Q: The site on Arabidopsis thaliana Protein LURP-one-related 7 mixes hydrophobic side chains with lysines and arginines. How can a nanobody cover the greasy parts while accommodating the charges?

The target: MADSETPYHPDPEDLRRIPVDLFASKKLPGLSSGDLGFADSSEHLVFILRKSSSSLKSLLDSSGVPLFSISRLHNGVWELHKGDVEKRKDLVLTVKRTSKRFSKTESEVSFAGESSENLVIKGVPFQKSCTIYSQDSIVAQTSLMYKLRQIYVGRSKFRLTIFPGSIDHSLVVAMVAIFLQG

The starting nanobody: ELQLVESGGGLVQAGGSLTVSCAASGRTFEDYTMAWSRQAPGKERELVAARSDGGITYLADTVRGRFTISRDNAKNTLYLQMNSLKPEDTAMYYCAADQWLGEWSGDFDYWGQGTQVTVSG

Co-folded model of the target and the binder:
Amino acid sequence: MADSETPYHPDPEDLRRIPVDLFASKKLPGLSSGDLGFADSSEHLVFILRKSSSSLKSLLDSSGVPLFSISRLHNGVWELHKGDVEKRKDLVLTVKRTSKRFSKTESEVSFAGESSENLVIKGVPFQKSCTIYSQDSIVAQTSLMYKLRQIYVGRSKFRLTIFPGSIDHSLVVAMVAIFLQG
Amino acid sequence: ELQLVESGGGLVQAGGSLTVSCAASGRTFEDYTMAWSRQAPGKERELVAARSDGGITYLADTVRGRFTISRDNAKNTLYLQMNSLKPEDTAMYYCAADQWLGEWSGDFDYWGQGTQVTVSG
């Protein structure tokens, strides 16, 4: 069919086929003290991560509505449930650390139900390094923002790039949160 | 909201051992990532050891096998056990904390005043 419509002014559907960047920061417009925000390139909040304890976190939308609760079991496995911690709904996925190497961490994501293949997360949490794989394909990857005098790098900022695919962005952010903080 | 006070620094001979401590005031000590950073004269601050609130532990390559980080949540105290000390370990040692993981460059929200460790010989 005709492809001449996309080179000059891409429509919204073409934009859904490119990678999406989210920028994580502890200081963003509209973000409450103590939360970690994920914002778009214009610094508009998209997701909010709120910690209740070392074993309990919430992922919220930009309006503060709970999307997922994130809890650690006594065996060290993390669970992601829909909804708020007090009104938990269905289990969505679990994350388990599979590597015992000191500075390099590997985790496996298992989806609840009859879902597709497990995902693998690799990285170095203390360097905010995280890559999510579906077999040989990269689902998402973090990168550090440089600290230079001439280039502003916000406090505790990192970039999360989510590549086009079938996995919901809120699930990607939740997996990153578990891997980097758990 | 969280205040950190280091202690236990001092002068020690090369090959010796020393434990530095960081006392924290706050009800949610166990919910913070805790870290030890050091700064030697003329050098940049270096992350030495860290322990996330979820139990992930980091040790710099320069201290692996010699230093151990631990925490006592009942006493709100973080420890750094330093064995087989070398003159290169001479530095001001800082306790640091953050609700989230910080980065190498000292992106922690809370810092102590530091305790001097000097290794002679």
């Amino acid at each position: 069919m005709a492809d001449s419509e996309t080179p000059y002014h891409p429509d919204p559907e073409d934009l859904r086929r490119i990678p999406v960047d989210l920028f994580a920061s502890k200081k963003l417009p509209g973000l409450s003290s103590g939360d970690l925000g994920f914002a778009d390139s214009s610094e508009h909040l998209v997701f909010i991560l709120r910690k209740s304890s070392s074993s309990l976190k919430s992922l919220l939308d930009s309006s503060g509505v709970p999307l997922f609760s994130i809890s650690r079991l006594h065996n060290g496995v993390w669970e992601l449930h829909k909804g708020d911690v007090e009104k938990r709904k269905d289990l969505v996925l679990t994350v388990k650390r599979t590597s015992k190497r000191f500075s390099k961490t590997e985790s496996e994501v298992s989806f609840a139900g009859e879902s597709s293949e497990n995902l693998v997360i690799k990285g170095v949490p203390f360097q905010k390094s995280c890559t999510i794989y579906s077999q040989d394909s990269i689902v998402a990857q973090t990168s550090l923002m440089y600290k230079l005098r001439q280039i502003y790098v916000g406090r505790s900022k990192f970039r999360l790039t989510i590549f086009p695919g079938s996995i919901d962005h809120s699930l990607v952010v939740a997996m990153v949160a578990i891997f980097l903080q758990g | 909201e969280l205040q950190l006070v280091e202690s236990g620094g001092g002068l020690v001979q090369a090959g010796g051992s020393l434990t530095v401590s960081c006392a924290a005031s706050g009800r949610t000590f166990e919910d913070y990532t805790m870290a030890w950073s050091r700064q030697a004269p003329g050098k940049e601050r270096e992350l030495v050891a860290a322990r996330s609130d979820g139990g992930i532990t980091y040790l710099a390559d320069t201290v692996r096998g010699r230093f151990t980080i631990s925490r006592d949540n009942a006493k709100n105290t973080l420890y750094l056990q330093m064995n087989s000390l070398k003159p290169e370990d001479t530095a001001m040692y800082y306790c640091a904390a953050d609700q989230w993981l910080g980065e190498w460059s000292g992106d922690f929200d809370y810092w102590g005043q530091g305790t001097q460790v000097t290794v002679s010989g």

A: Its variants offer clues, though every structure and effect on binding here is computed, not measured. Each step is compared with the template, the best design so far.

Q: What does p.Leu101Trp in CDR3 do?

A: Predicted affinity is essentially unchanged, so the template stays. Like leucine, tryptophan touches target Phe126 and Gln181, with a backbone hydrogen bond to the latter. It loses target Pro125, and its bulk finds no new partner.

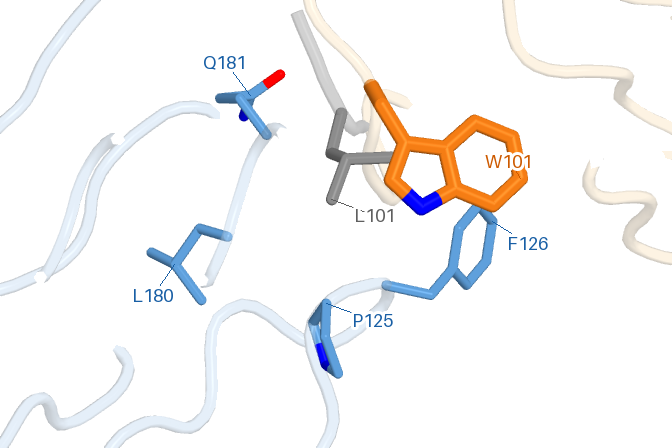
Binder p.Leu101Trp near target Phe126 and Gln181, with the old side chain gray, the new orange and target residues blue. The close-ups each come from a single predicted structure, whose polar contacts are dashed; the text goes by what most predictions agree on, which may be fewer bonds.

Q: And p.Asp31Gln in CDR1?

A: The modelled interaction stays about as strong, and aspartate remains. Hydrogen bonds with target Lys51 and Ser54 give way to glancing contact. New CDR3 contacts may compensate.

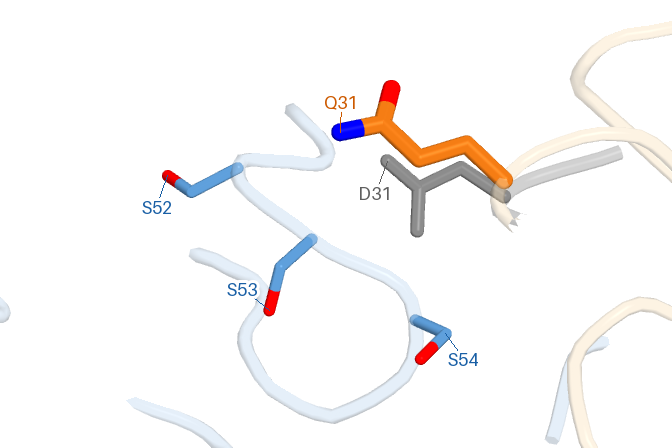
Binder p.Asp31Gln beside target Ser52, Ser53 and Ser54.

Q: What about p.Leu101Phe?

A: It is predicted to improve binding slightly and enters the template. The side chain leaves target Pro125 and Phe126 for Leu36, Lys128, Phe158 and Leu180, keeping Gln181. Phenylalanine seems to fit a hydrophobic patch that neither leucine nor the larger tryptophan engages.

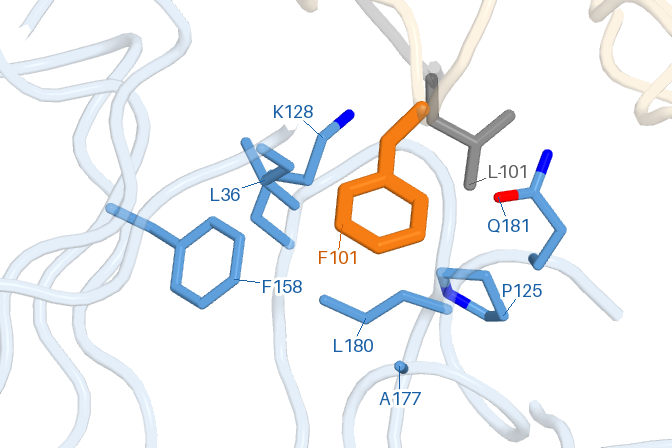
Binder p.Leu101Phe among target Leu36, Lys128, Phe158 and Leu180.

Q: How does p.Asp53Met in CDR2 fare?

A: Predicted affinity increases, and the substitution is carried forward. Aspartate's salt bridge to target Lys51 and hydrogen bond to Gln181 disappear, leaving methionine resting against Gln181. That hardly explains the gain, though a new salt bridge from binder Glu103 to target Lys128 may contribute.

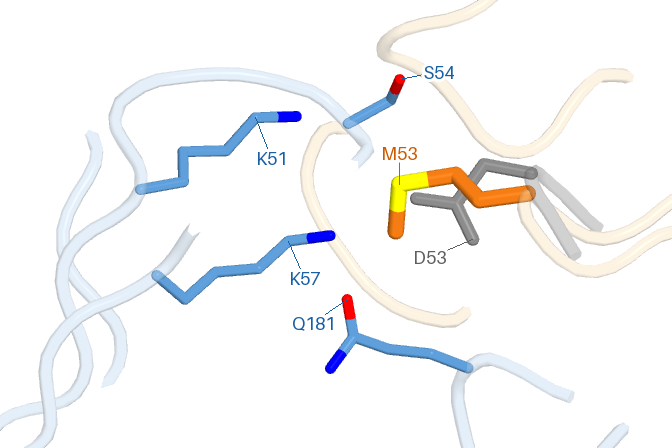
Binder p.Asp53Met with target Lys51, Ser54 and Gln181.

Q: What happens with p.Trp100Asn in CDR3?

A: The modelled interaction gets far weaker, so tryptophan stays. Its ring lies against target Leu36, Leu49, Arg50, Lys51 and Lys57. Asparagine offers only a backbone hydrogen bond to target Lys26, and the nanobody shifts. A small polar group probably cannot cover those leucines and long basic side chains.

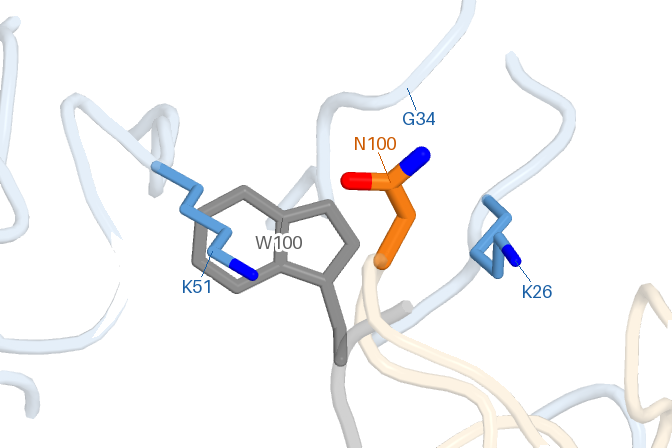
Binder p.Trp100Asn near target Lys26, Gly34 and Lys51, with the old binder laid onto the new pose.

Q: And p.Ala50Tyr/p.Ser52Val in CDR2?

A: This is expected to be a far weaker binder and is set aside. Both original residues touch target Phe126, and serine hydrogen-bonds to the backbone of target Gln181. The variant cannot be placed reliably, so crowding by tyrosine and loss of the hydroxyl are only possible causes.

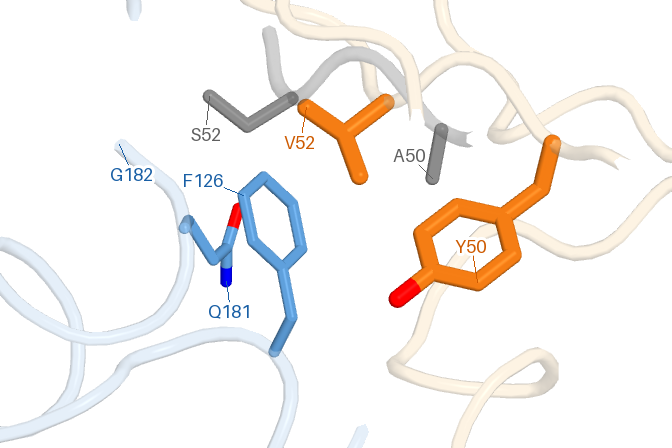
Binder p.Ala50Tyr/p.Ser52Val with target Phe126, Gln181 and Gly182.

Q: What of p.Arg51Ile/p.Ser52Thr, in the same loop?

A: Predicted binding holds about level, leaving the template unchanged. Arginine only grazes target Phe126, and isoleucine finds no lasting partner. Threonine loses serine's hydrogen bond to target Gln181, perhaps offset by new CDR1 contacts with target Ser53 through Ser55.

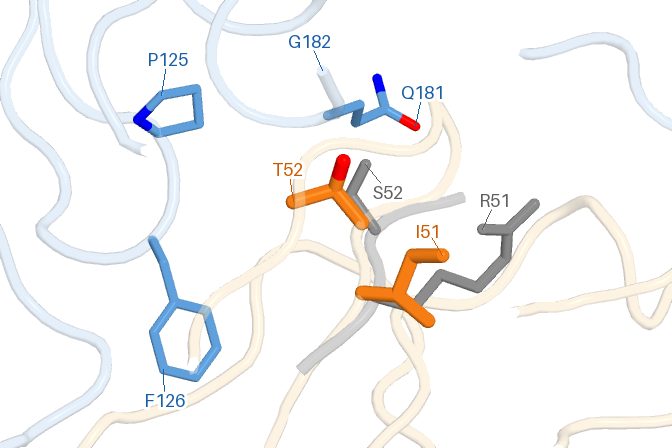
Binder p.Arg51Ile/p.Ser52Thr near target Pro125, Phe126 and Gln181.

Q: What does p.Ile56Ser in CDR2 do?

A: It is predicted to impair binding and is not kept. Isoleucine contacts target Arg97, Lys100, Thr105, Phe126 and Gly182. Serine keeps Phe126 and hydrogen-bonds to Arg97 and the Gly182 backbone, apparently too little to repay the lost packing.

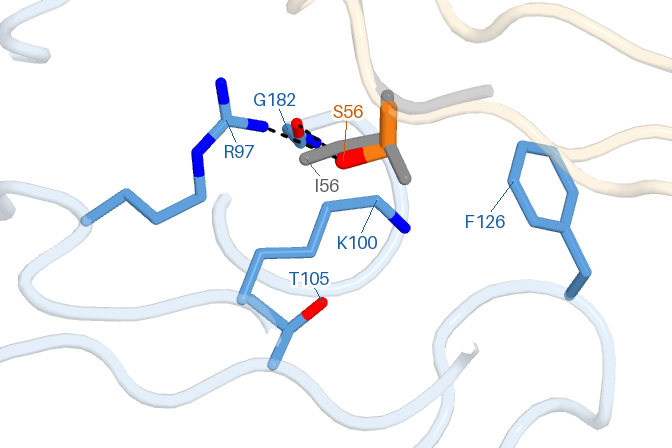
Binder p.Ile56Ser among target Arg97, Lys100, Thr105 and Phe126.

Q: And p.Ile56Thr?

A: Predicted affinity decreases here too, so the template stands. Threonine makes the same hydrogen bonds as serine and touches target Lys100, but loses Thr105 and Phe126. A neutral hydroxyl seems a poor trade for isoleucine's surface.

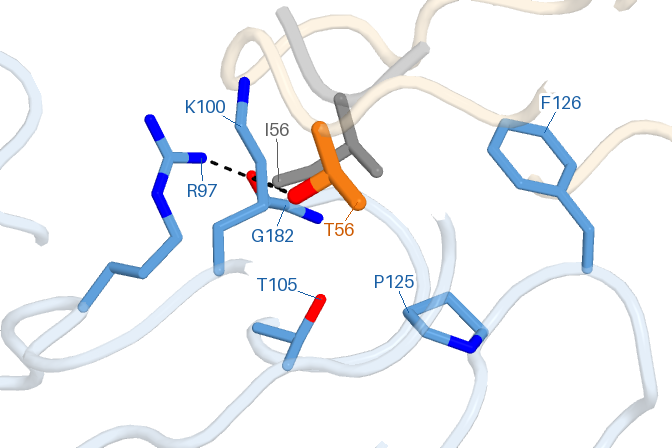
Binder p.Ile56Thr among target Arg97, Lys100, Phe126 and Gly182.

Q: How about p.Ser52Asn/p.Ile56Asp?

A: The modelled interaction gets stronger, and both substitutions join the template. Asparagine hydrogen-bonds to the target backbone at Leu180 as well as Gln181. Aspartate lies against target Pro125 and Phe126 and forms a salt bridge with Arg97, which serine and threonine cannot do. Binder Asp31 also gains a salt bridge to target Lys51. This step cannot divide the credit between the two substitutions.

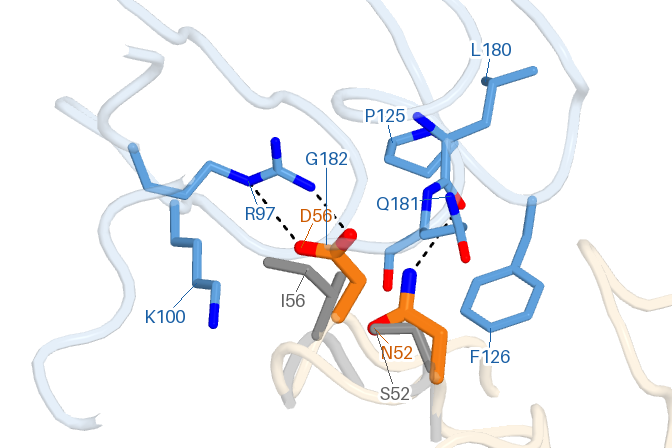
Binder p.Ser52Asn/p.Ile56Asp with target Arg97, Phe126, Leu180 and Gln181.

Q: What follows from p.Thr33Val/p.Arg51Met, spanning CDR1 and CDR2?

A: A weaker binder is expected, and the pair is dropped. Binder position 33 still touches target Phe126 and position 51 still skims it, so local contacts give no explanation. The lost salt bridge between binder Asp31 and target Lys51 may matter.

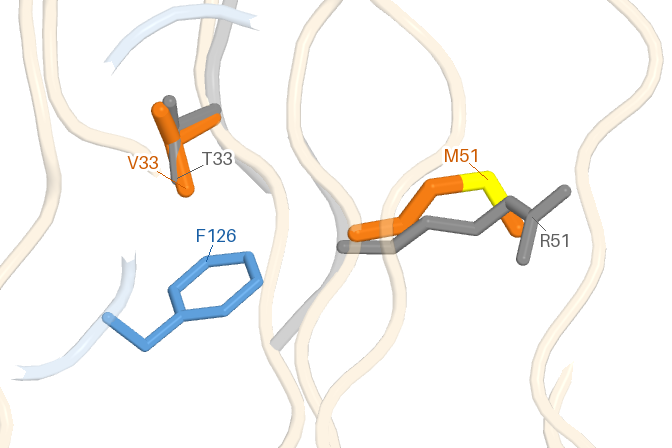
Binder p.Thr33Val/p.Arg51Met beside target Phe126.

Q: And p.Asp98Tyr in CDR3?

A: Predicted affinity decreases sharply, so aspartate is retained. It forms a salt bridge with target Lys26, which a bulky neutral ring cannot replace. That is a plausible cause, but the variant has no dependable modelled arrangement to inspect.

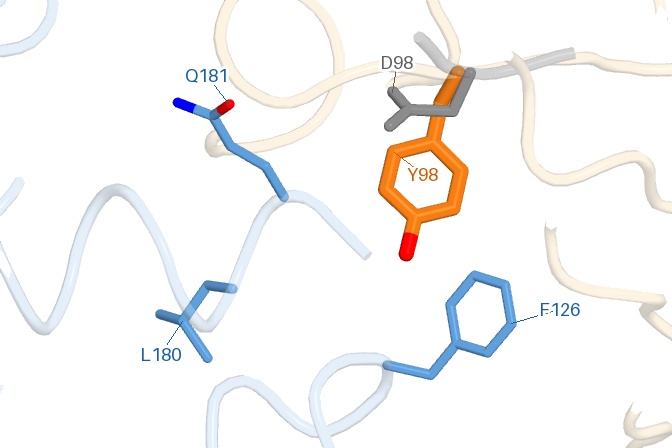
Binder p.Asp98Tyr with target Phe126, Leu180 and Gln181, the old binder laid onto the new pose.

Q: What does p.Met53Trp/p.Phe101Val do?

A: It is predicted to impair binding severely and is discarded. In the template, methionine now meets target Arg72 and Trp78, while phenylalanine sits among target Leu36, Phe158, Ala177, Leu180 and Gln181. Tryptophan might crowd its site or valine underfill the other, but the variant's placement is uncertain and neither substitution is isolated.

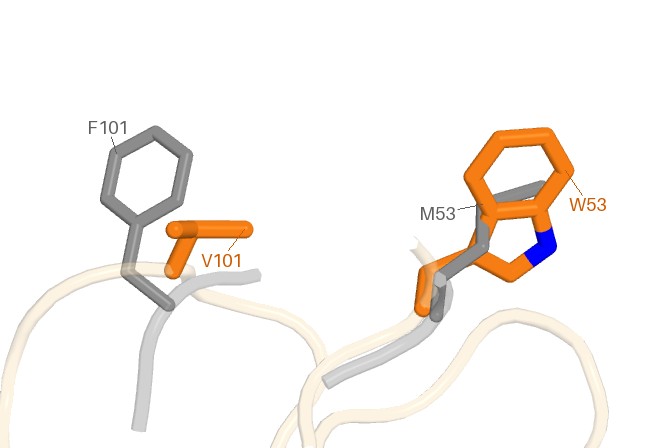
Binder p.Met53Trp/p.Phe101Val, with the old binder laid onto the new pose and no target residue close enough to draw.

Q: And p.Gly54Asp/p.Tyr58Met in CDR2?

A: The modelled interaction gets much weaker, and neither is kept. Aspartate gains salt bridges to target Arg72 and Arg97, and methionine preserves tyrosine's contact with target Phe126. However, glycine's backbone hydrogen bond to target Gln181 disappears, as do the bonds from binder Asn52 to the target backbone. The new charge pairs may not make up for a disturbed loop, though either substitution could be responsible.

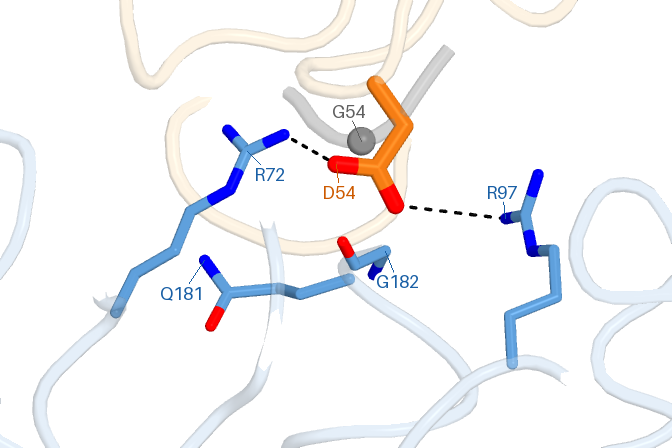
Binder p.Gly54Asp among target Arg72, Arg97, Gln181 and Gly182.

Q: Which design ranks highest overall?

A: The one carrying p.Ser52Asn/p.Asp53Met/p.Ile56Asp/p.Leu101Phe. It is expected to be a far stronger binder than the start, and its interface is modelled with confidence.

Its sequence: ELQLVESGGGLVQAGGSLTVSCAASGRTFEDYTMAWSRQAPGKERELVAARNMGGDTYLADTVRGRFTISRDNAKNTLYLQMNSLKPEDTAMYYCAADQWFGEWSGDFDYWGQGTQVTVSG

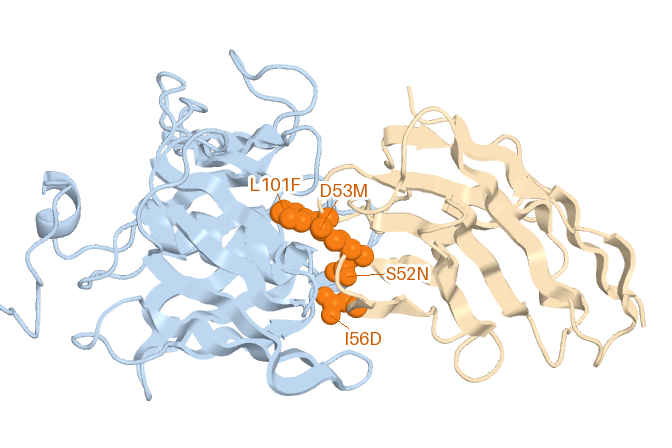
The final complex, with the target pale blue, the binder pale orange and side chains differing from the start as orange spheres.

Q: What does this target want from a binder?

A: The predictions favor aromatic anchors in CDR3: Trp100 across target Leu36, Leu49 and the nearby basic side chains, and Phe101 against target Phe158 and Leu180. Around them, they favor well-placed acids, with binder Asp98 facing target Lys26 and binder Asp56, introduced together with Asn52, facing target Arg97. In the favored CDR2, Asn52 and Gly54 hydrogen-bond to the target backbone around Gln181, and methionine is preferred to aspartate at 53.

They disfavor a small polar residue at binder position 100, tyrosine at 98, and serine or threonine at 56. The paired substitutions at 50/52, 33/51, 53/101 and 54/58 also lower predicted affinity. Even on this basic surface, an extra salt bridge seems useful only when the surrounding packing and backbone hydrogen bonds survive.